The target is a phage protein from Cequinquevirus, or possibly one domain of it. The binder is a 70-residue minibinder.

Target sequence: MMNYKRMWLSLKKIIDEEKDVLSEDLKKASTSLLVDQLEAQYDEADYIAGEMKALEVREILLQEKEKCEAKNESH

Starting binder sequence: MRRRRRRRRSGYSPAQREALVERFERILDRLLRRGQPEVAVLLLPLLARIDPETARRFARRAERRIERAA

The two are predicted to dock like this:
């Protein structure tokens, strides 16, 4: 089996770390252009994290549905 | 009208796009240097929405790394 869980957790860690770095960079930003660029980078990272979370929830729901269908097939 | 922070998808300015591509490149370079091309591949569709040519360049690098690790 491909180690998708480990790959997935690694990506989440990378995204969370990037958000932390961007937060620190925003504290140091001295121009409105730089703030706007850093905010776009932060928003994209946050978007990715949110999409990953939504997929995790959807996968859990699909697995529960499959378990219920498997029980019904044994009638 | 409600005003609330919303996630951005593809409404970035040219300066924002340039900064995003640069950030993606730094992350992808780091992943490939650390021997994690499989994680880098997960990011490529996201970069392709912004700069598909750069995404293809990194895809070729990631593919070569996966093949050499096999």
């Amino acid at each position: 089996m491909m180690n998708y869980k480990r790959m997935w957790l690694s990506l989440k860690k990378i995204i969370d770390e990037e958000k932390d770095v961007l937060s620190e960079d925003l504290k140091k930003a001295s121009t409105s252009l730089l703030v706007d660029q850093l905010e776009a980078q932060y928003d994209e990272a946050d978007y990715i994290a949110g999409e990953m979370k939504a997929l995790e929830v959807r996968e859990i729901l699909l697995q529960e549905k499959e378990k219920c269908e498997a029980k019904n097939e044994s009638h | 009208m409600r005003r609330r922070r919303r996630r951005r998808r593809s409404g970035y300015s040219p300066a924002q796009r340039e900064a995003l591509v640069e950030r993606f490149e730094r992350i992808l370079d780091r992943l490939l240097r650390r021997g994690q091309p499989e994680v880098a591949v997960l990011l490529l569709p996201l970069l392709a929405r912004i700069d598909p040519e750069t995404a293809r360049r990194f895809a070729r690098r990631a593919e070569r790394r996966i093949e050499r690790a096999a």

The site lies on the target's helices. It includes a largely hydrophobic stretch at Met7, Leu11, Ile14 and Ile15, the acids Glu18 and Asp25, and a more polar run from Asp36 to Glu51 that also holds Ala40, Tyr47 and Ile48. Every structure and outcome here comes from a model's prediction, and none from an experiment. Each variant is made from the running best, initially the starting binder, and compared with it. Changes always refer to binder residues.

What's the likely effect of p.Ala15Val + p.Leu43Trp? A predicted loss in binding. In the binder's second helix, Ala15 makes a backbone hydrogen bond to the target's Gln37, whereas valine rests against Leu33 and Gln37 without it. In the third helix, Leu43 touches the target's Leu11, and tryptophan extends to Ile14 and Ile15 as well. This variant alone cannot show which change is responsible.

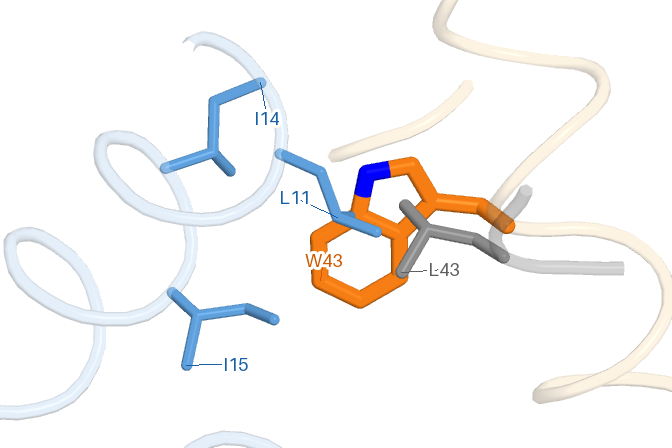
The p.Leu43Trp change beside the target's Leu11, Ile14 and Ile15, with the old side chain gray, the new one orange and target residues blue. Here and below, any dashes link polar atoms that lie close in one sampled model; the text goes by what most predictions agree on, which may be fewer bonds.

In what direction, if any, would p.Arg5Met + p.Tyr12Met move binding? Sharply downward, the model predicts, and the binder can no longer be placed reliably. Arg5, in the first helix, has no lasting target contact. Tyr12, in the following loop, lies against the target's Ala40 and hydrogen-bonds to Glu44. Methionine has neither ring nor hydroxyl, making position 12 the likelier cause, though both changes arrive together.

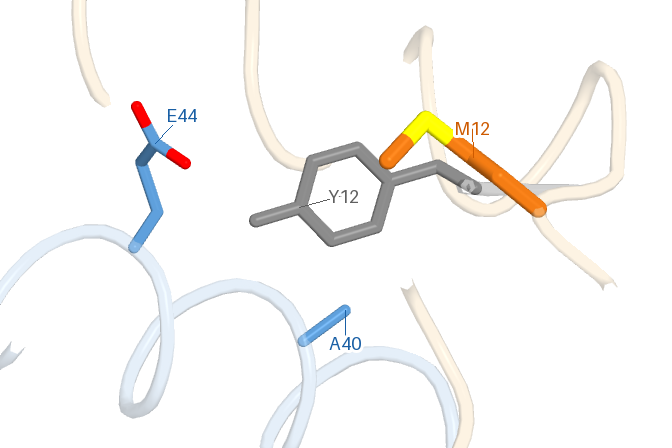
The p.Tyr12Met change near the target's Ala40 and Glu44, with the variant laid onto the earlier design's pose.

Any binding penalty from p.Arg23Ala? Yes, a penalty is predicted. From the second helix, Arg23 forms salt bridges with the target's Glu18 and Asp25 and leans on Leu22 and Gln41. Alanine keeps only the Gln41 contact. A long, positive side chain appears well suited to this acidic spot, where a methyl group offers neither reach nor charge.

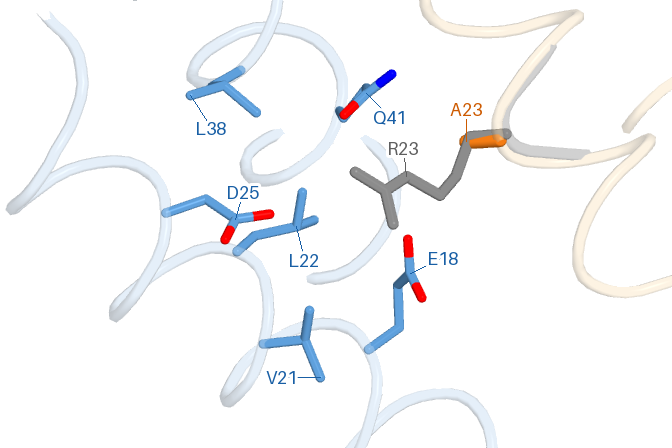
The p.Arg23Ala change among the target's Glu18, Leu22, Asp25 and Gln41.

Does the p.Phe24Asn variant lose affinity for the target? Yes, predicted affinity falls. Phe24, also in the second helix, rests against the target's Glu44, while asparagine finds no lasting partner. The binder's Leu42 also loses touch with the target's Leu11. A small polar amide probably cannot fill the space the ring occupies.

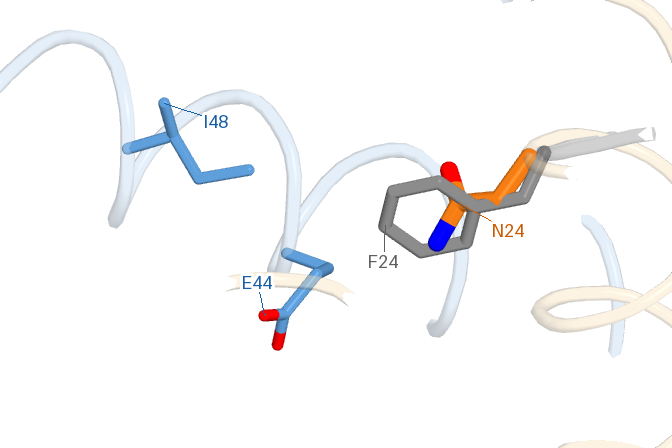
The p.Phe24Asn change near the target's Glu44 and Ile48.

What is p.Arg8Gly + p.Phe24Lys likely to do? Weaken binding, by prediction. Arg8, in the first helix, only grazes the target's Asp43, Glu44 and Tyr47, and glycine gives up even that. Lys24 merely brushes Glu44 and Ile48, with no salt bridge to the acid. This fits a preference for a hydrophobic ring at position 24, although helix-destabilizing glycine may share the blame.

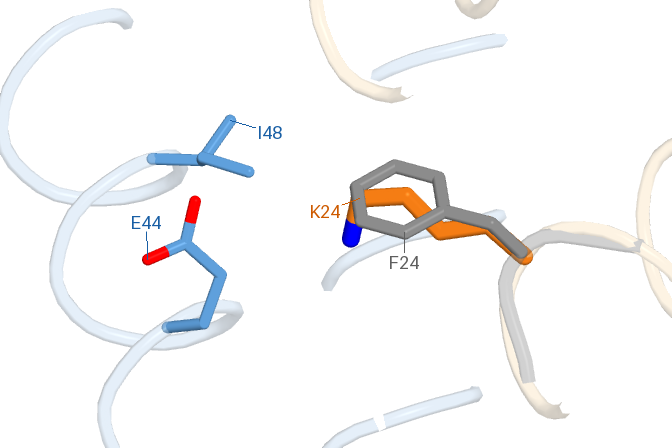
The p.Phe24Lys change near the target's Glu44 and Ile48.

Which way, if any, would p.Glu38Lys move binding? Downward, in the prediction. Both glutamate and lysine touch the target's Met7 from the third helix, and the binder's neighboring Val39 loses contact with Ser10. The contacts say little about why. One possibility is that another positive charge is unwelcome on a binder already rich in arginine.

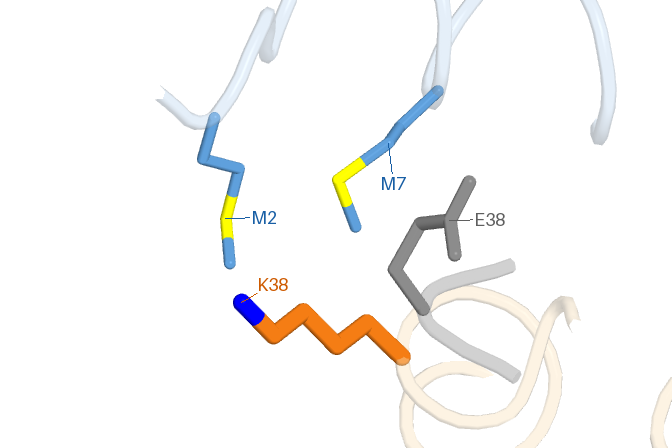
The p.Glu38Lys change beside the target's Met2 and Met7.

Any binding penalty from p.Leu43Trp on its own? Yes, the model predicts one. Tryptophan again keeps leucine's contact with the target's Leu11 and adds Ile14 and Ile15, but the binder's Val39 comes away from Leu11. The bulky ring may crowd a patch that smaller side chains already fit. It could therefore account for the earlier loss alongside p.Ala15Val.

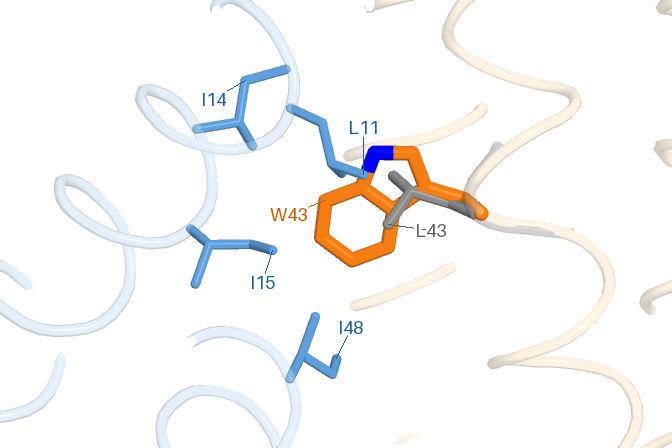
The p.Leu43Trp change among the target's Leu11, Ile14, Ile15 and Ile48.

Does the p.Arg9Leu + p.Arg30Lys variant lose affinity? Yes, it is expected to. Arg9, in the first helix, lies against the target's Tyr47, and Arg30, in the second, forms a salt bridge with Glu18. Neither replacement holds a lasting contact. Lysine keeps the charge but lacks arginine's reach and broad hydrogen-bonding tip, which may matter at position 30. The two effects cannot be separated.

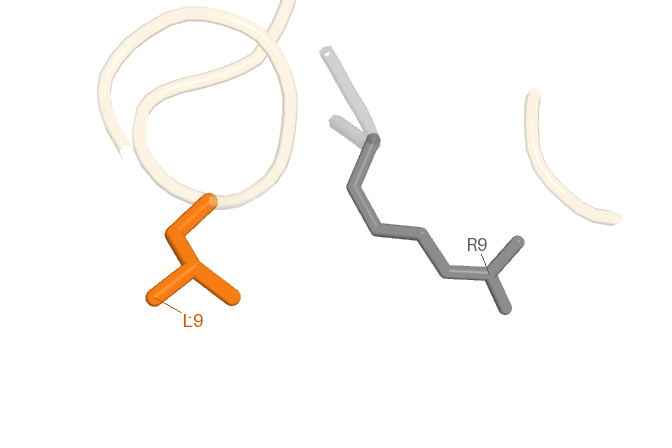
The p.Arg9Leu change, with the old binder laid onto the new pose and no target residue close enough to draw.

What's the likely effect of p.Arg9Lys? No real change in predicted binding. Lysine retains the contact with the target's Tyr47 and adds packing and a salt bridge with Glu44. Either long, positive side chain seems acceptable here, but the added contacts bring no clear benefit, so Arg9 stays.

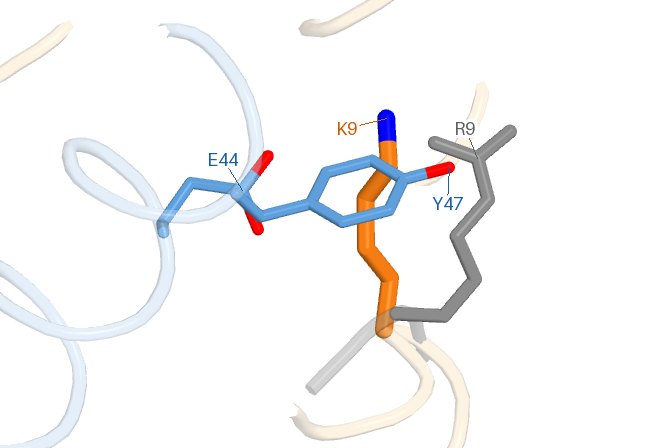
The p.Arg9Lys change beside the target's Glu44 and Tyr47.

In what direction, if any, would p.Gln16Glu + p.Leu42Trp move binding? The prediction points downward. Gln16, in the second helix, hydrogen-bonds to the target's Asp36. Glutamate still touches Asp36 and Ala40 but replaces that bond with neighboring negative charges. In the third helix, Trp42 meets the target's Trp8 and abandons leucine's partners, Met7 and Leu11. Either change could hurt, and new contacts from the binder's Ile27 and Arg30 to Ile14 do not compensate.

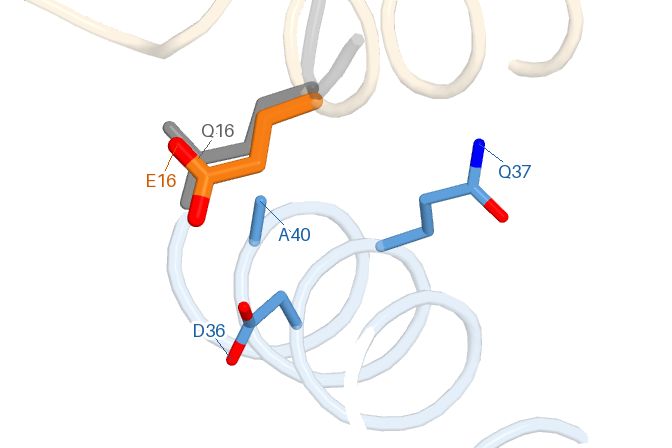
The p.Gln16Glu change beside the target's Asp36, Gln37 and Ala40.

Any binding penalty from p.Tyr12His? Yes, a large predicted penalty, with no dependable placement of the binder. This time the loop position changes alone. Histidine is aromatic and can form hydrogen bonds, but it is shorter than tyrosine and presumably cannot both cover the target's Ala40 and reach Glu44.

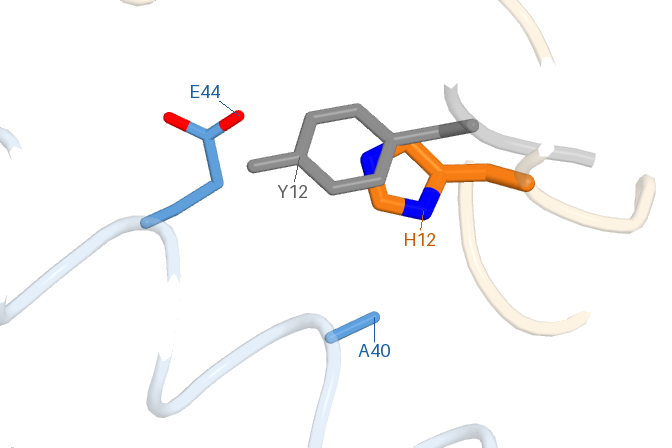
The p.Tyr12His change near the target's Ala40 and Glu44.

Does the p.Val39Gln variant lose affinity? Yes, computed affinity drops, and the model is unsure where the binder sits. Val39 nestles against the target's Met7, Ser10 and Leu11 from the third helix. A longer, polar side chain is plausibly a poor match for this mostly oily surface, although there are no trustworthy new contacts to confirm it.

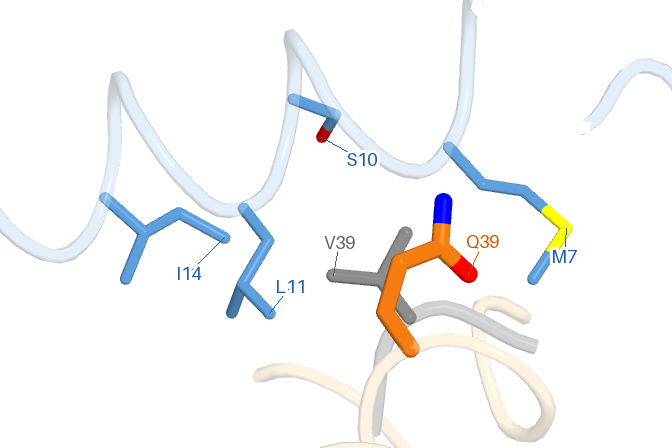
The p.Val39Gln change among the target's Met7, Ser10, Leu11 and Ile14.

What would p.Arg7Lys + p.Tyr12Leu likely do? Cause a large predicted loss in binding, leaving the arrangement of the complex uncertain. Arg7, in the first helix, normally touches the target's Tyr47, and its replacement may contribute. Leucine, however, cannot supply Tyr12's hydrogen bond to Glu44, and the result echoes those with methionine and histidine in this loop.

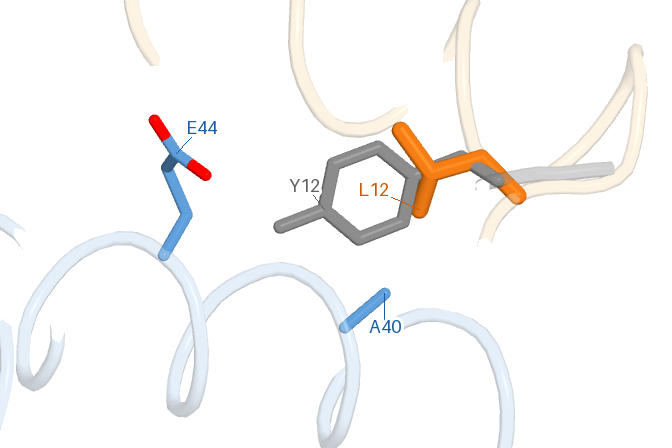
The p.Tyr12Leu change near the target's Ala40 and Glu44, with the variant laid onto the earlier design's pose.

Which way, if any, would p.Ile50Phe shift binding? Upward, by prediction. Ile50, in the third helix, makes no lasting target contact, whereas phenylalanine reaches Glu44, which the binder's Phe24 now stops touching. The longer, flat side chain probably fills a gap beside the glutamate's carbon stem. This variant becomes the running best.

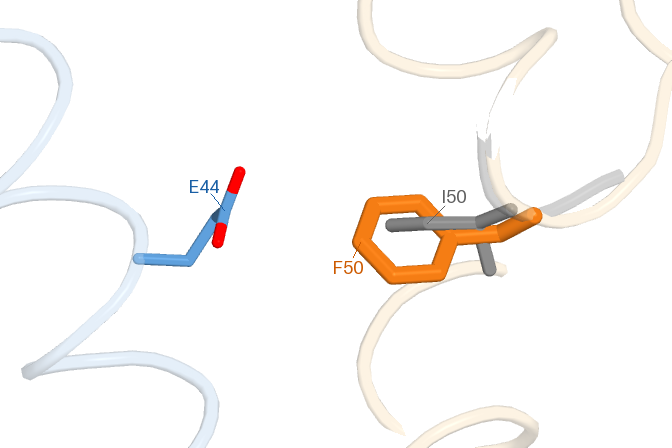
The p.Ile50Phe change beside the target's Glu44.

Any binding penalty from p.Gln16Glu + p.Phe50Ile? Yes, a heavy one is predicted, and no reliable complex emerges. The variant removes the ring that meets the target's Glu44 and again sets an acid where glutamine faces Asp36. It amounts to the starting binder with only p.Gln16Glu, so the uncertain placement suggests that Glu16 is harmful in itself, probably through charge repulsion. The running best keeps Gln16 and Phe50.

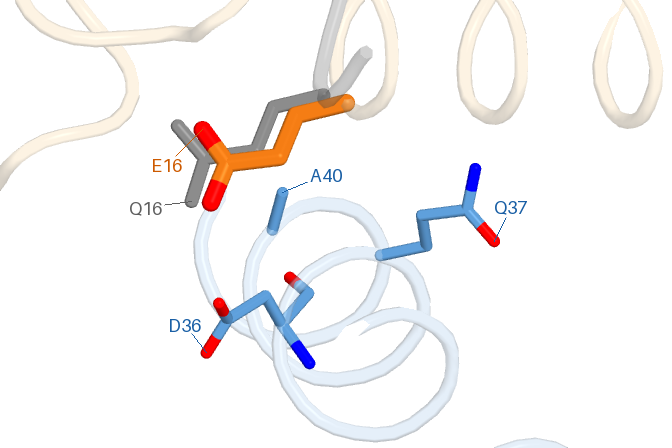
The p.Gln16Glu change near the target's Asp36, Gln37 and Ala40.

Does the p.Leu46Tyr variant lose affinity? No, it gains predicted affinity. From the third helix, leucine touches only the target's Ile48, while tyrosine spans Tyr47, Ile48 and Glu51. The binder's Leu20 gains contact with Ala40, and Phe24 with Glu44 and Ile48, though Arg9 lets go of Tyr47 and of a salt bridge it has in the running best with Glu44. A ring with a polar tip seems to suit this mixed surface. Tyr46 joins Phe50 in the running best.

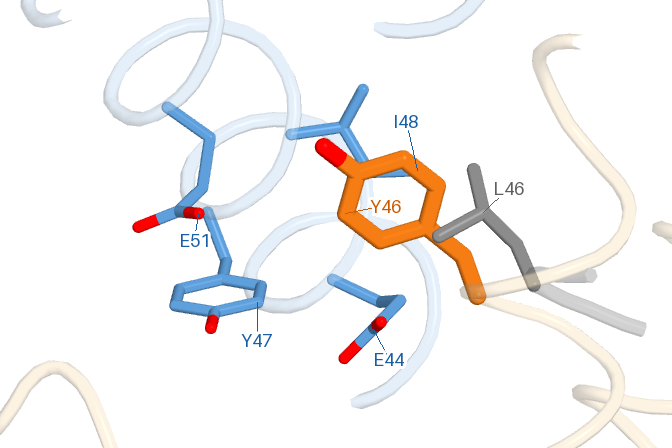
The p.Leu46Tyr change among the target's Glu44, Tyr47, Ile48 and Glu51.

What's the likely effect of p.Leu31Met + p.Glu38Asp? A predicted gain in binding. Met31, in the second helix, keeps leucine's contact with the target's Ile14. Asp38 retains the negative charge and the Met7 contact, but not the Met2 contact that glutamate has in the running best. The binder's Arg23 also gains a hydrogen bond to Gln41. These small shifts do not clearly explain the gain, and neither change can be credited alone. Both are carried forward.

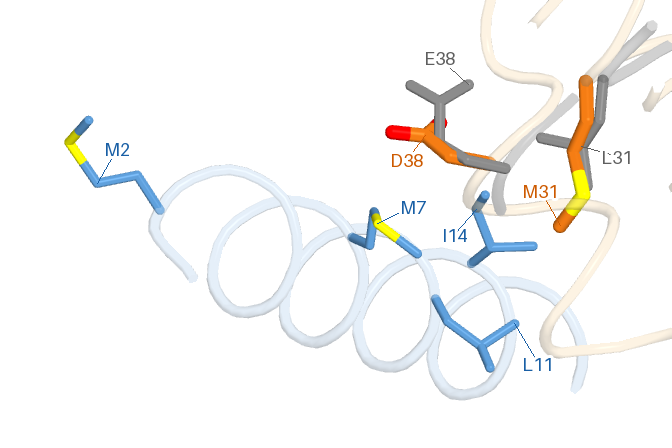
The p.Leu31Met + p.Glu38Asp changes beside the target's Met2, Met7, Leu11 and Ile14.

In what direction, if any, would p.Ala15Leu move binding? In neither direction, as predicted binding stays about level. In the running best, Ala15 only skims the target's Leu33 and Gln37, and leucine does the same. The position appears to sit at the rim, where extra bulk finds little to hold, so alanine stays.

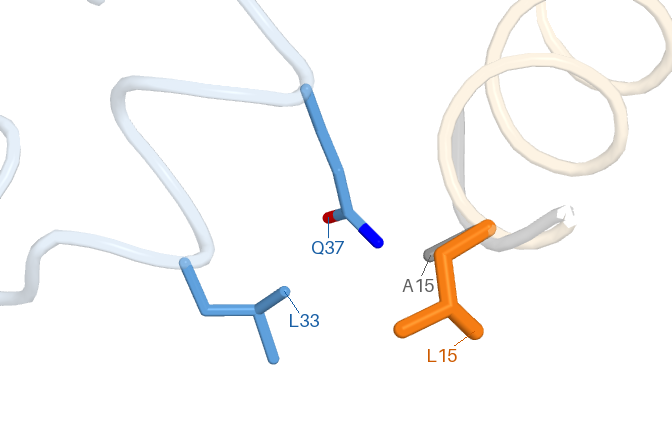
The p.Ala15Leu change near the target's Leu33 and Gln37.

The overall best design carries p.Leu31Met + p.Glu38Asp + p.Leu46Tyr + p.Ile50Phe. It is predicted to bind far better than the starting binder, and its interface is modelled with confidence.

Final binder sequence: MRRRRRRRRSGYSPAQREALVERFERILDRMLRRGQPDVAVLLLPYLARFDPETARRFARRAERRIERAA

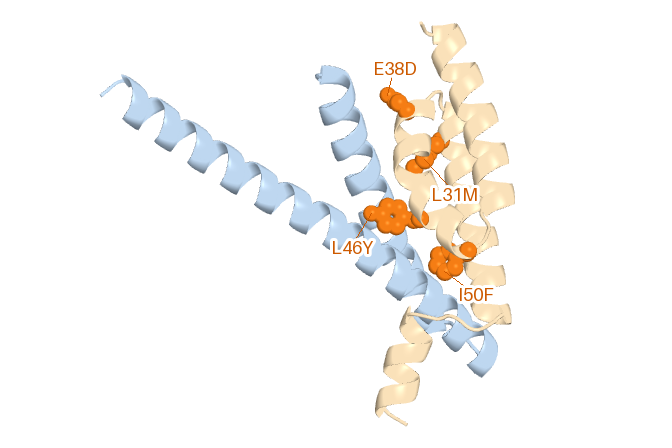
The whole final complex, with the target pale blue, the binder pale orange and the side chains that differ from the start as orange spheres.

What does this target want from a binder? The predictions favor aromatic side chains around its Ala40, Glu44, Tyr47 and Ile48. The binder's Tyr12, with its hydrogen bond to Glu44, appears especially hard to replace, and Phe24, Tyr46 and Phe50 are each preferred to the alternatives tried. Opposite the target's Met7, Leu11 and Ile14, the predictions favor moderately sized hydrophobic residues, namely the binder's Val39, Leu42, Leu43 and Met31, with an acid at neighboring position 38.

At the target's Glu18, the favored design keeps salt bridges from Arg23 and Arg30, the evidence being firmer for Arg23. It faces Asp36 with neutral, hydrogen-bonding Gln16. There is more freedom at binder position 9, which accepts arginine or lysine, and at position 15, which accepts alanine or leucine.

The predictions argue against replacing Tyr12, shortening Arg23, putting polar side chains at 24 or 39, and placing glutamate at 16, lysine at 38 or tryptophan at 43. Touching more of the target is not enough by itself: added bulk is favored at 46 and 50, where there seems to be room for it.